A binding site made largely of helix surfaces poses a problem of mixed chemistry. Leucine, isoleucine and valine lie among glutamates, glutamines and lysines, so a partner must cover greasy patches without stranding the polar groups beside them. Our target is cytochrome c oxidase assembly factor 6 from Trypanosomatidae, and our binder is a 91-residue helical miniprotein.

Target sequence: MQNAKKREVCYETRDAFHKCLDTLPEDAEKECASQKRLFEQSCPKSWVAYFEKQREREVILQLQVEQYKGR

Starting binder: QTLAEFLHQVLGRVAAKSPAKARRLRELIELARKGEASDAEINEAIDLMASGYPNEESQERARQIMRRQKEYIRRGMKELGELMASGVLPQ

Structure prediction before any mutation:
């Protein structure tokens, strides 16, 4: 039960951080700093690294779409 | 494919268009590898990477995506610099 609650908080803070990033204008890293900090504090470090790698894949996809469209 | 490997492909496209821009981008990647790239230098790298996209519209959209995702771009550039310095990826 306690571990399940900790995981739930981790997932919620991850989602809030990523949603903040998705909704902000250019150069908005500082605007999401509190969400980032809470995410990093709420999740095990290895999970943060894993989730951030998945986020990188999403960035790659967005940039690949732009390369592909221009062909 | 990692973001670093993807950015290496972008570097190749920049080089095909402008050796001078690619040379500058490699310098900025090295600064990122050392943890010494300023925010302005990351923005410069983003502009150079965007210039490798096929047309003005795709360049502007790529620039905007990278600017919004700057933390990940900085991390990707650092990792790319490490792969290039170690010989895993060519300069």
């Amino acid at each position: 039960m306690q571990n399940a609650k900790k995981r739930e908080v981790c997932y919620e803070t991850r989602d809030a951080f990523h949603k903040c990033l998705d909704t902000l204008p250019e150069d908005a890293e500082k605007e999401c700093a509190s969400q980032k900090r809470l995410f990093e504090q709420s999740c095990p470090k290895s999970w943060v690294a894993y989730f951030e790698k998945q986020r990188e894949r999403e960035v790659i996809l967005q940039l690949q779409v732009e390369q592909y469209k221009g062909r | 494919q990692t973001l670093a490997e993807f950015l290496h492909q972008v570097l190749g496209r920049v080089a095909a268009k402008s050796p001078a821009k690619a040379r500058r981008l490699r310098e900025l990647i090295e600064l990122a590898r050392k943890g010494e790239a300023s925010d302005a230098e990351i923005n410069e790298a983003i502009d150079l990477m965007a210039s490798g996209y096929p047309n003005e519209e795709s360049q502007e959209r790529a620039r905007q995506i990278m600017r919004r995702q700057k933390e990940y771009i900085r991390r990707g550039m650092k990792e790319l610099g490490e792969l290039m310095a170690s010989g895993v990826l060519p300069q």

All structures here are computed, and every change in binding is a model's assessment of the interface, not a measurement. Each round mutates the baseline, meaning the best design up to that point.

We begin with R61Q and R63L in the binder's fourth helix, and predicted affinity stands about level with the baseline's. Binder Arg61 forms a salt bridge with target Glu66 but also lies near the positive Lys69; glutamine merely brushes target Val65. Losing an attraction and a repulsion together may even out. Position 63 makes no lasting contact either way.

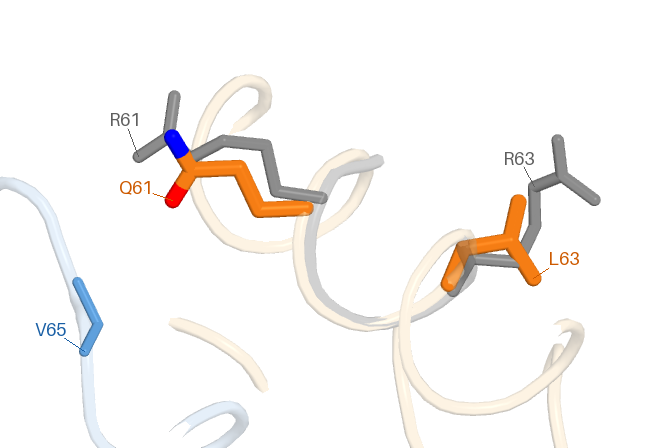
R61Q and R63L near target Val65, with the old binder overlaid on the new pose (old side chains gray, new orange, target residues blue). Throughout, dashed lines are the polar contacts of just the one model drawn; a bond that most other predictions lack is treated as absent in the text.

For S58P with L80A, also in the fourth helix, the computed verdict is inconsequential. Proline rests against target Glu66, which serine only grazes, while position 80 stays off the interface.

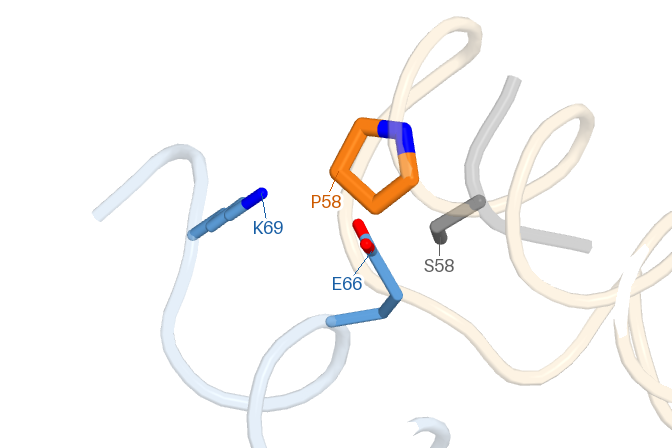
S58P beside target Glu66 and Lys69.

With M66P, the modelled hold on the target is looser than the baseline's. Binder Met66 lies against target Leu63, which proline scarcely reaches. Proline also lacks the backbone NH that a helix needs, so both packing and helix geometry may suffer.

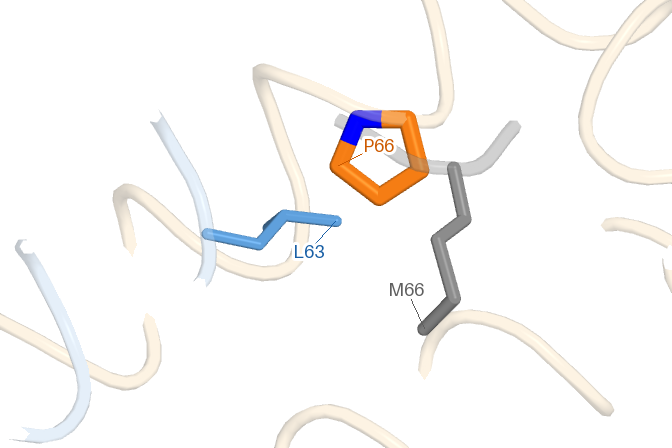
M66P beside target Leu63.

Given L3R, in the first helix, the binder is predicted to bind less readily. Its Leu3 covers target Glu56 and Ile60. Arginine gains a salt bridge to Glu56 but abandons Ile60, and binder Tyr72 loses some packing. The new charge pair apparently cannot pay for the lost nonpolar contact.

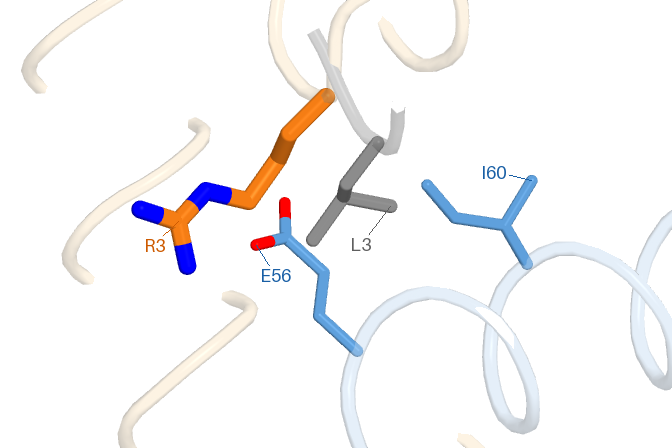
L3R with target Glu56 and Ile60.

Following V10Q and D39N, in the first and third helices, predicted binding is enhanced. Neither original residue keeps contact with the target. Now binder Gln10 hydrogen-bonds to target Gln67, and binder Asn39 to target Glu26, an acid that aspartate would tend to repel. We cannot divide the credit, and both mutations enter the baseline.

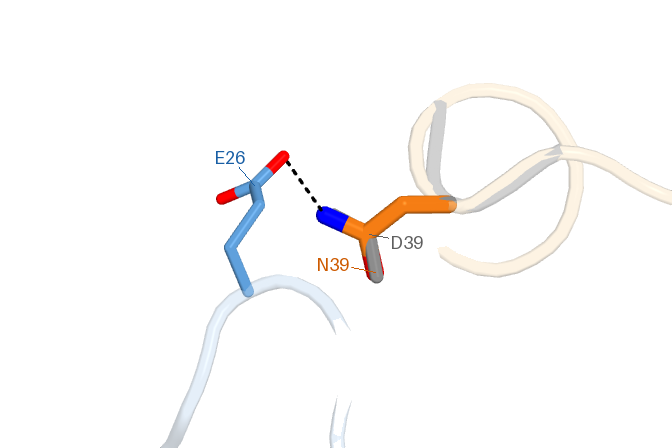
D39N near target Glu26, with the old binder overlaid on the new pose.

For M66V, we'd expect binding to be much weaker than the baseline's. Valine still touches target Leu63, although binder Glu71 slips off target Leu21. A short, branched side chain may fit this helical position poorly, but the contacts do not explain so large a drop.

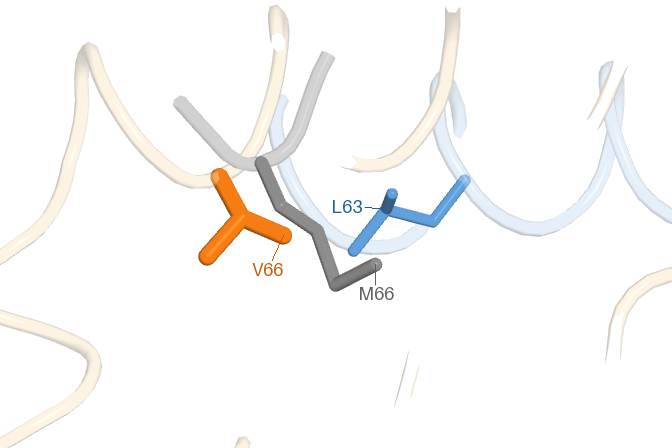
M66V beside target Leu63.

Predicted affinity after Y72G falls below the baseline's. From the fourth helix, binder Tyr72 lies against target Leu21, Glu52 and Arg55 and hydrogen-bonds to Glu52. Glycine supplies none of this, and new contacts elsewhere seem not to compensate.

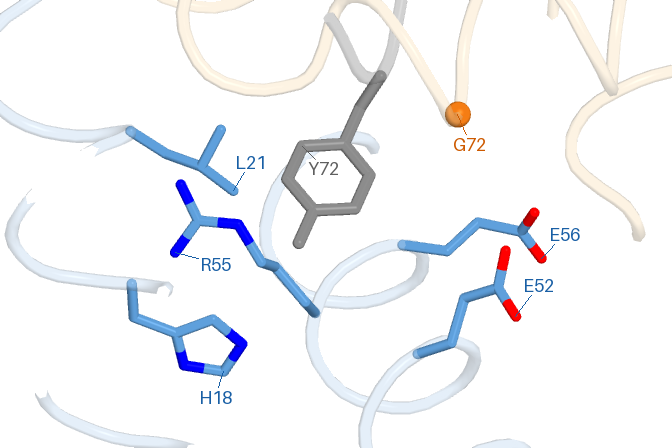
Y72G among target His18, Leu21, Glu52, Arg55 and Glu56.

The computed verdict on I65S is detrimental. Binder Ile65, in the same helix, nestles against target Gln62 and Leu63. Serine hydrogen-bonds to Gln62 but leaves Leu63, perhaps because it is too small to fill the space.

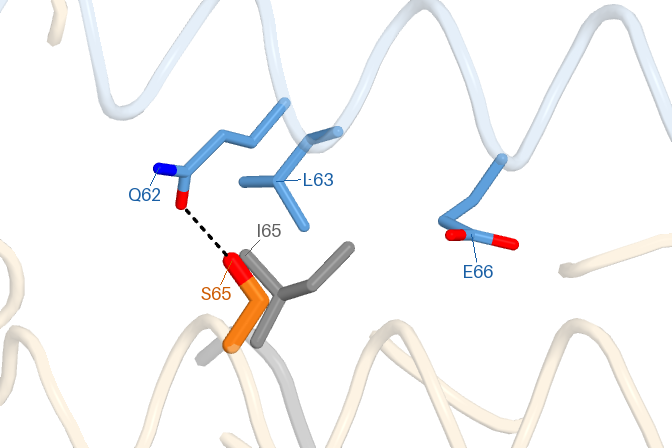
I65S with target Gln62, Leu63 and Glu66.

With E71Y, the modelled hold is firmer. Binder Glu71 touches target Leu21 and Ala28 but brings its negative charge close to target Glu29. Tyrosine keeps that packing, extends it to the target's Phe17 and Glu29, and hydrogen-bonds to its Lys36. A neutral ring with a polar tip plausibly suits a greasy patch rimmed with charges. Tyr71 joins the baseline.

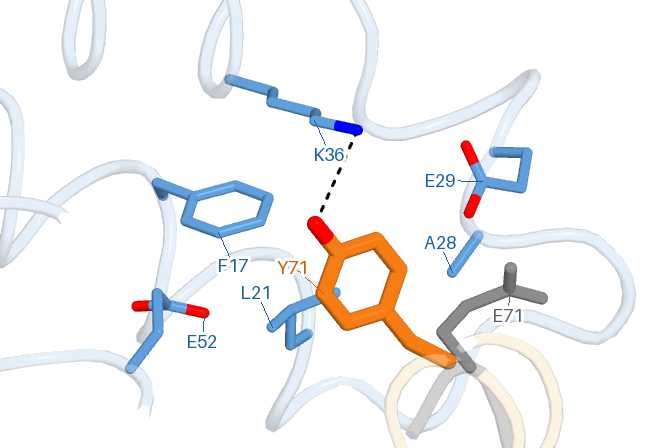
E71Y among target Phe17, Leu21, Ala28, Glu29, Lys36 and Glu52.

Carrying N39Y, the binder is predicted to bind about as before. Tyrosine leans on target Glu26 where asparagine made a hydrogen bond, suggesting that this particular bond is replaceable.

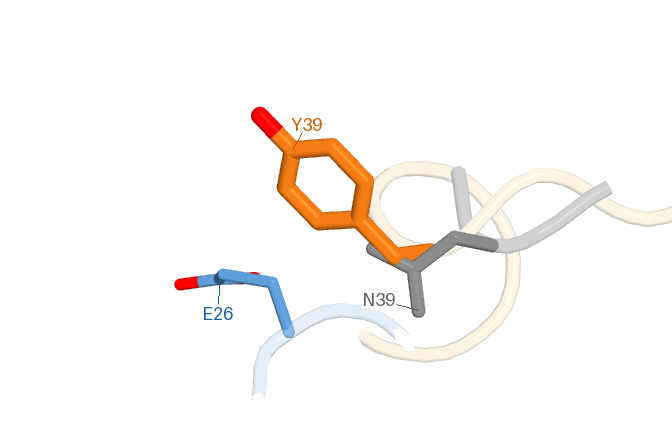
N39Y beside target Glu26.

Following Q1R and Y71L, predicted binding is sharply reduced. At the binder's N-terminus, arginine gives up glutamine's hydrogen bond to target Gln64 and only skims Ile60. Leucine at 71 retains target Phe17 but loses Leu21, Ala28, Glu29 and the bond to Lys36. The missing ring is a likely cause, though Q1R may contribute.

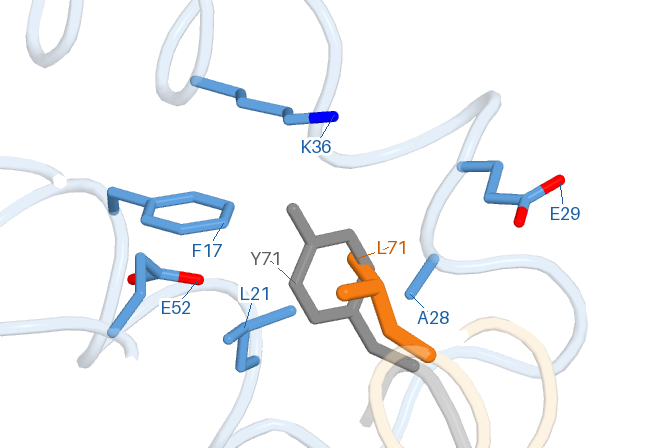
Y71L among target Phe17, Leu21, Ala28, Glu29, Lys36 and Glu52.

For G12S, we'd expect binding on par with the baseline's. Neither residue at this first-helix position engages the target.

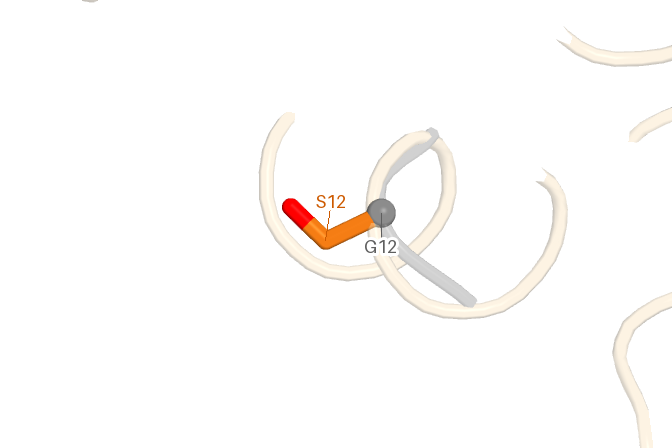
G12S, with no target residue near enough to draw.

Predicted affinity after Y53F and Y71A stands far below the baseline's. In a binder loop, Phe53 replaces tyrosine's hydrogen bond to the backbone of target Leu63 with packing against that residue. Alanine at 71 keeps only a glancing contact with target Leu21. That is the larger loss of contact, but this pair alone cannot assign the blame.

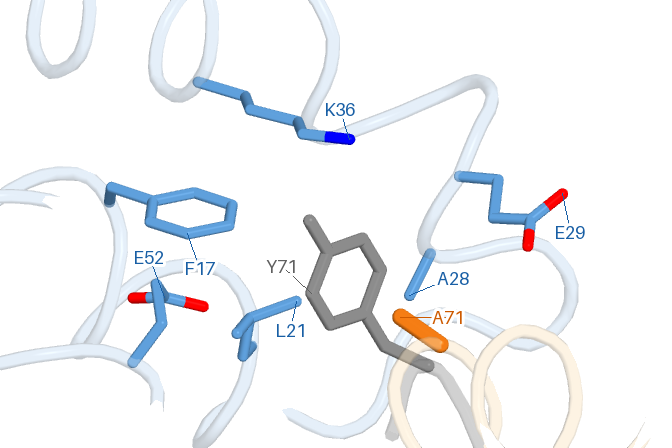
Y71A among target Phe17, Leu21, Ala28, Glu29, Lys36 and Glu52.

For M66F with R68Y, the computed effect is negligible. Binder Phe66 covers target Leu63 as methionine does, and binder Tyr68 takes over arginine's contact with target Leu24. Set beside proline and valine, this suggests that position 66 prefers a longer hydrophobic side chain, though R68Y could mask a cost.

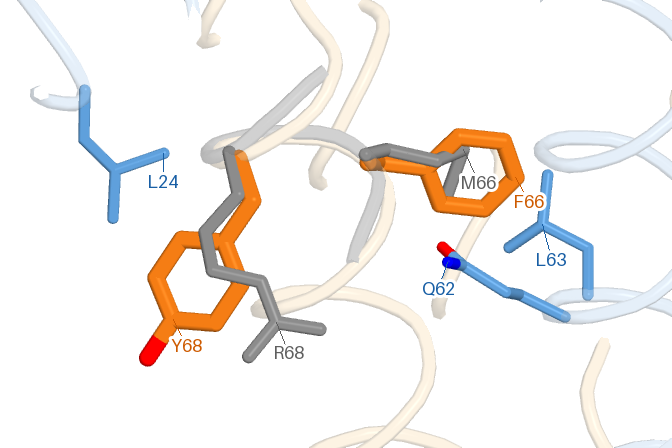
M66F and R68Y with target Leu24, Gln62 and Leu63.

With I65N, the modelled hold is neither firmer nor looser. Asparagine only lightly touches target Gln62, Leu63 and Glu66, all of which isoleucine presses against. It is nearer isoleucine's size than serine is, which may help, but the contacts do not explain this tolerance, and the baseline has changed since I65S.

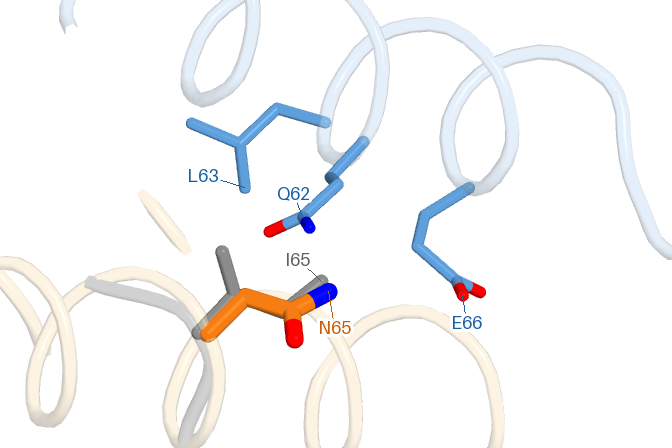
I65N with target Gln62, Leu63 and Glu66.

Given Y53F alone, the binder is predicted to bind more readily. The ring loses its hydrogen bond to the target backbone, keeps Glu66 and Gln67, and settles against Leu63. Nearby, binder Pro54 gains contact with target Gln67, and binder Ser58 with Glu66. Removing the hydroxyl may let the loop seat better. Phe53 enters the baseline, and its earlier partner, Y71A, now looks responsible for that pair's large drop.

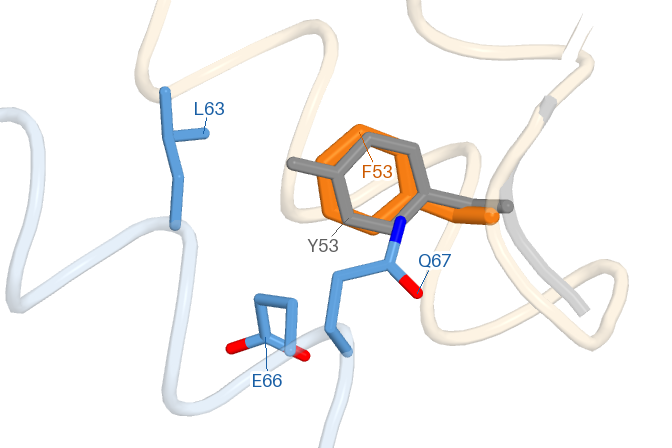
Y53F with target Leu63, Glu66 and Gln67.

Following R13A and K70R, predicted binding is essentially unaltered. Alanine drops the first-helix contact between binder Arg13 and target Gln67. In the fourth helix, arginine exchanges Lys70's salt bridge with target Glu26 for a hydrogen bond to that residue's backbone. Either both changes are mild or they offset each other.

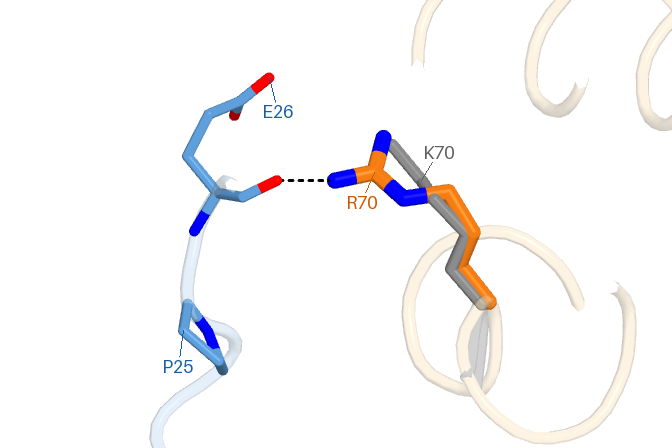
K70R beside target Pro25 and Glu26.

For R13I, we'd expect binding comparable to the baseline's. Isoleucine only grazes target Gln67, while binder Phe6 picks up contact there. Arginine at 13 therefore seems dispensable.

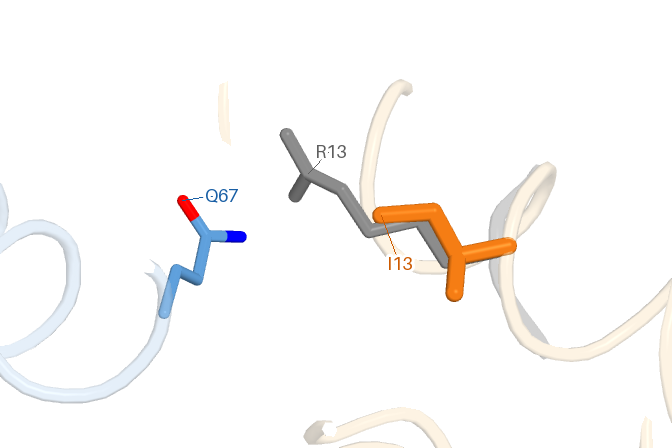
R13I beside target Gln67.

The best design overall carries V10Q, D39N, E71Y and Y53F. It is predicted to bind far better than the starting binder, with a confidently modelled interface.

Final binder: QTLAEFLHQQLGRVAAKSPAKARRLRELIELARKGEASNAEINEAIDLMASGFPNEESQERARQIMRRQKYYIRRGMKELGELMASGVLPQ

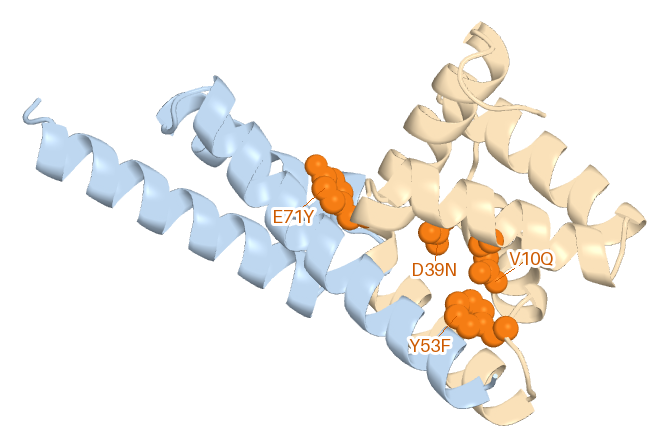
The final complex, with the target pale blue, the binder pale orange and the side chains that differ from the start as orange spheres.

What does this target want? The predictions favor covering two nonpolar regions. Around target Phe17 and Leu21, they favor tyrosines at binder positions 71 and 72, whose rings supply packing and whose hydroxyls can reach target Lys36 and Glu52. Around target Ile60 and Leu63, they favor leucine at binder position 3, phenylalanine over tyrosine at 53, a long hydrophobic residue such as methionine at 66, and something larger than serine at 65.

At the polar margins, the predictions favor Gln10 and Asn39 as a pair, although only Gln10's hydrogen bond, to target Gln67, persists in the final model. Binder positions 12, 13, 58, 61, 63 and 80 appear tolerant of the mutations tried. The changes to avoid, by these predictions, are shrinking either tyrosine, placing an acid at 71 beside target Glu29, putting proline or valine at 66, and trading the packing of Leu3 for a salt bridge.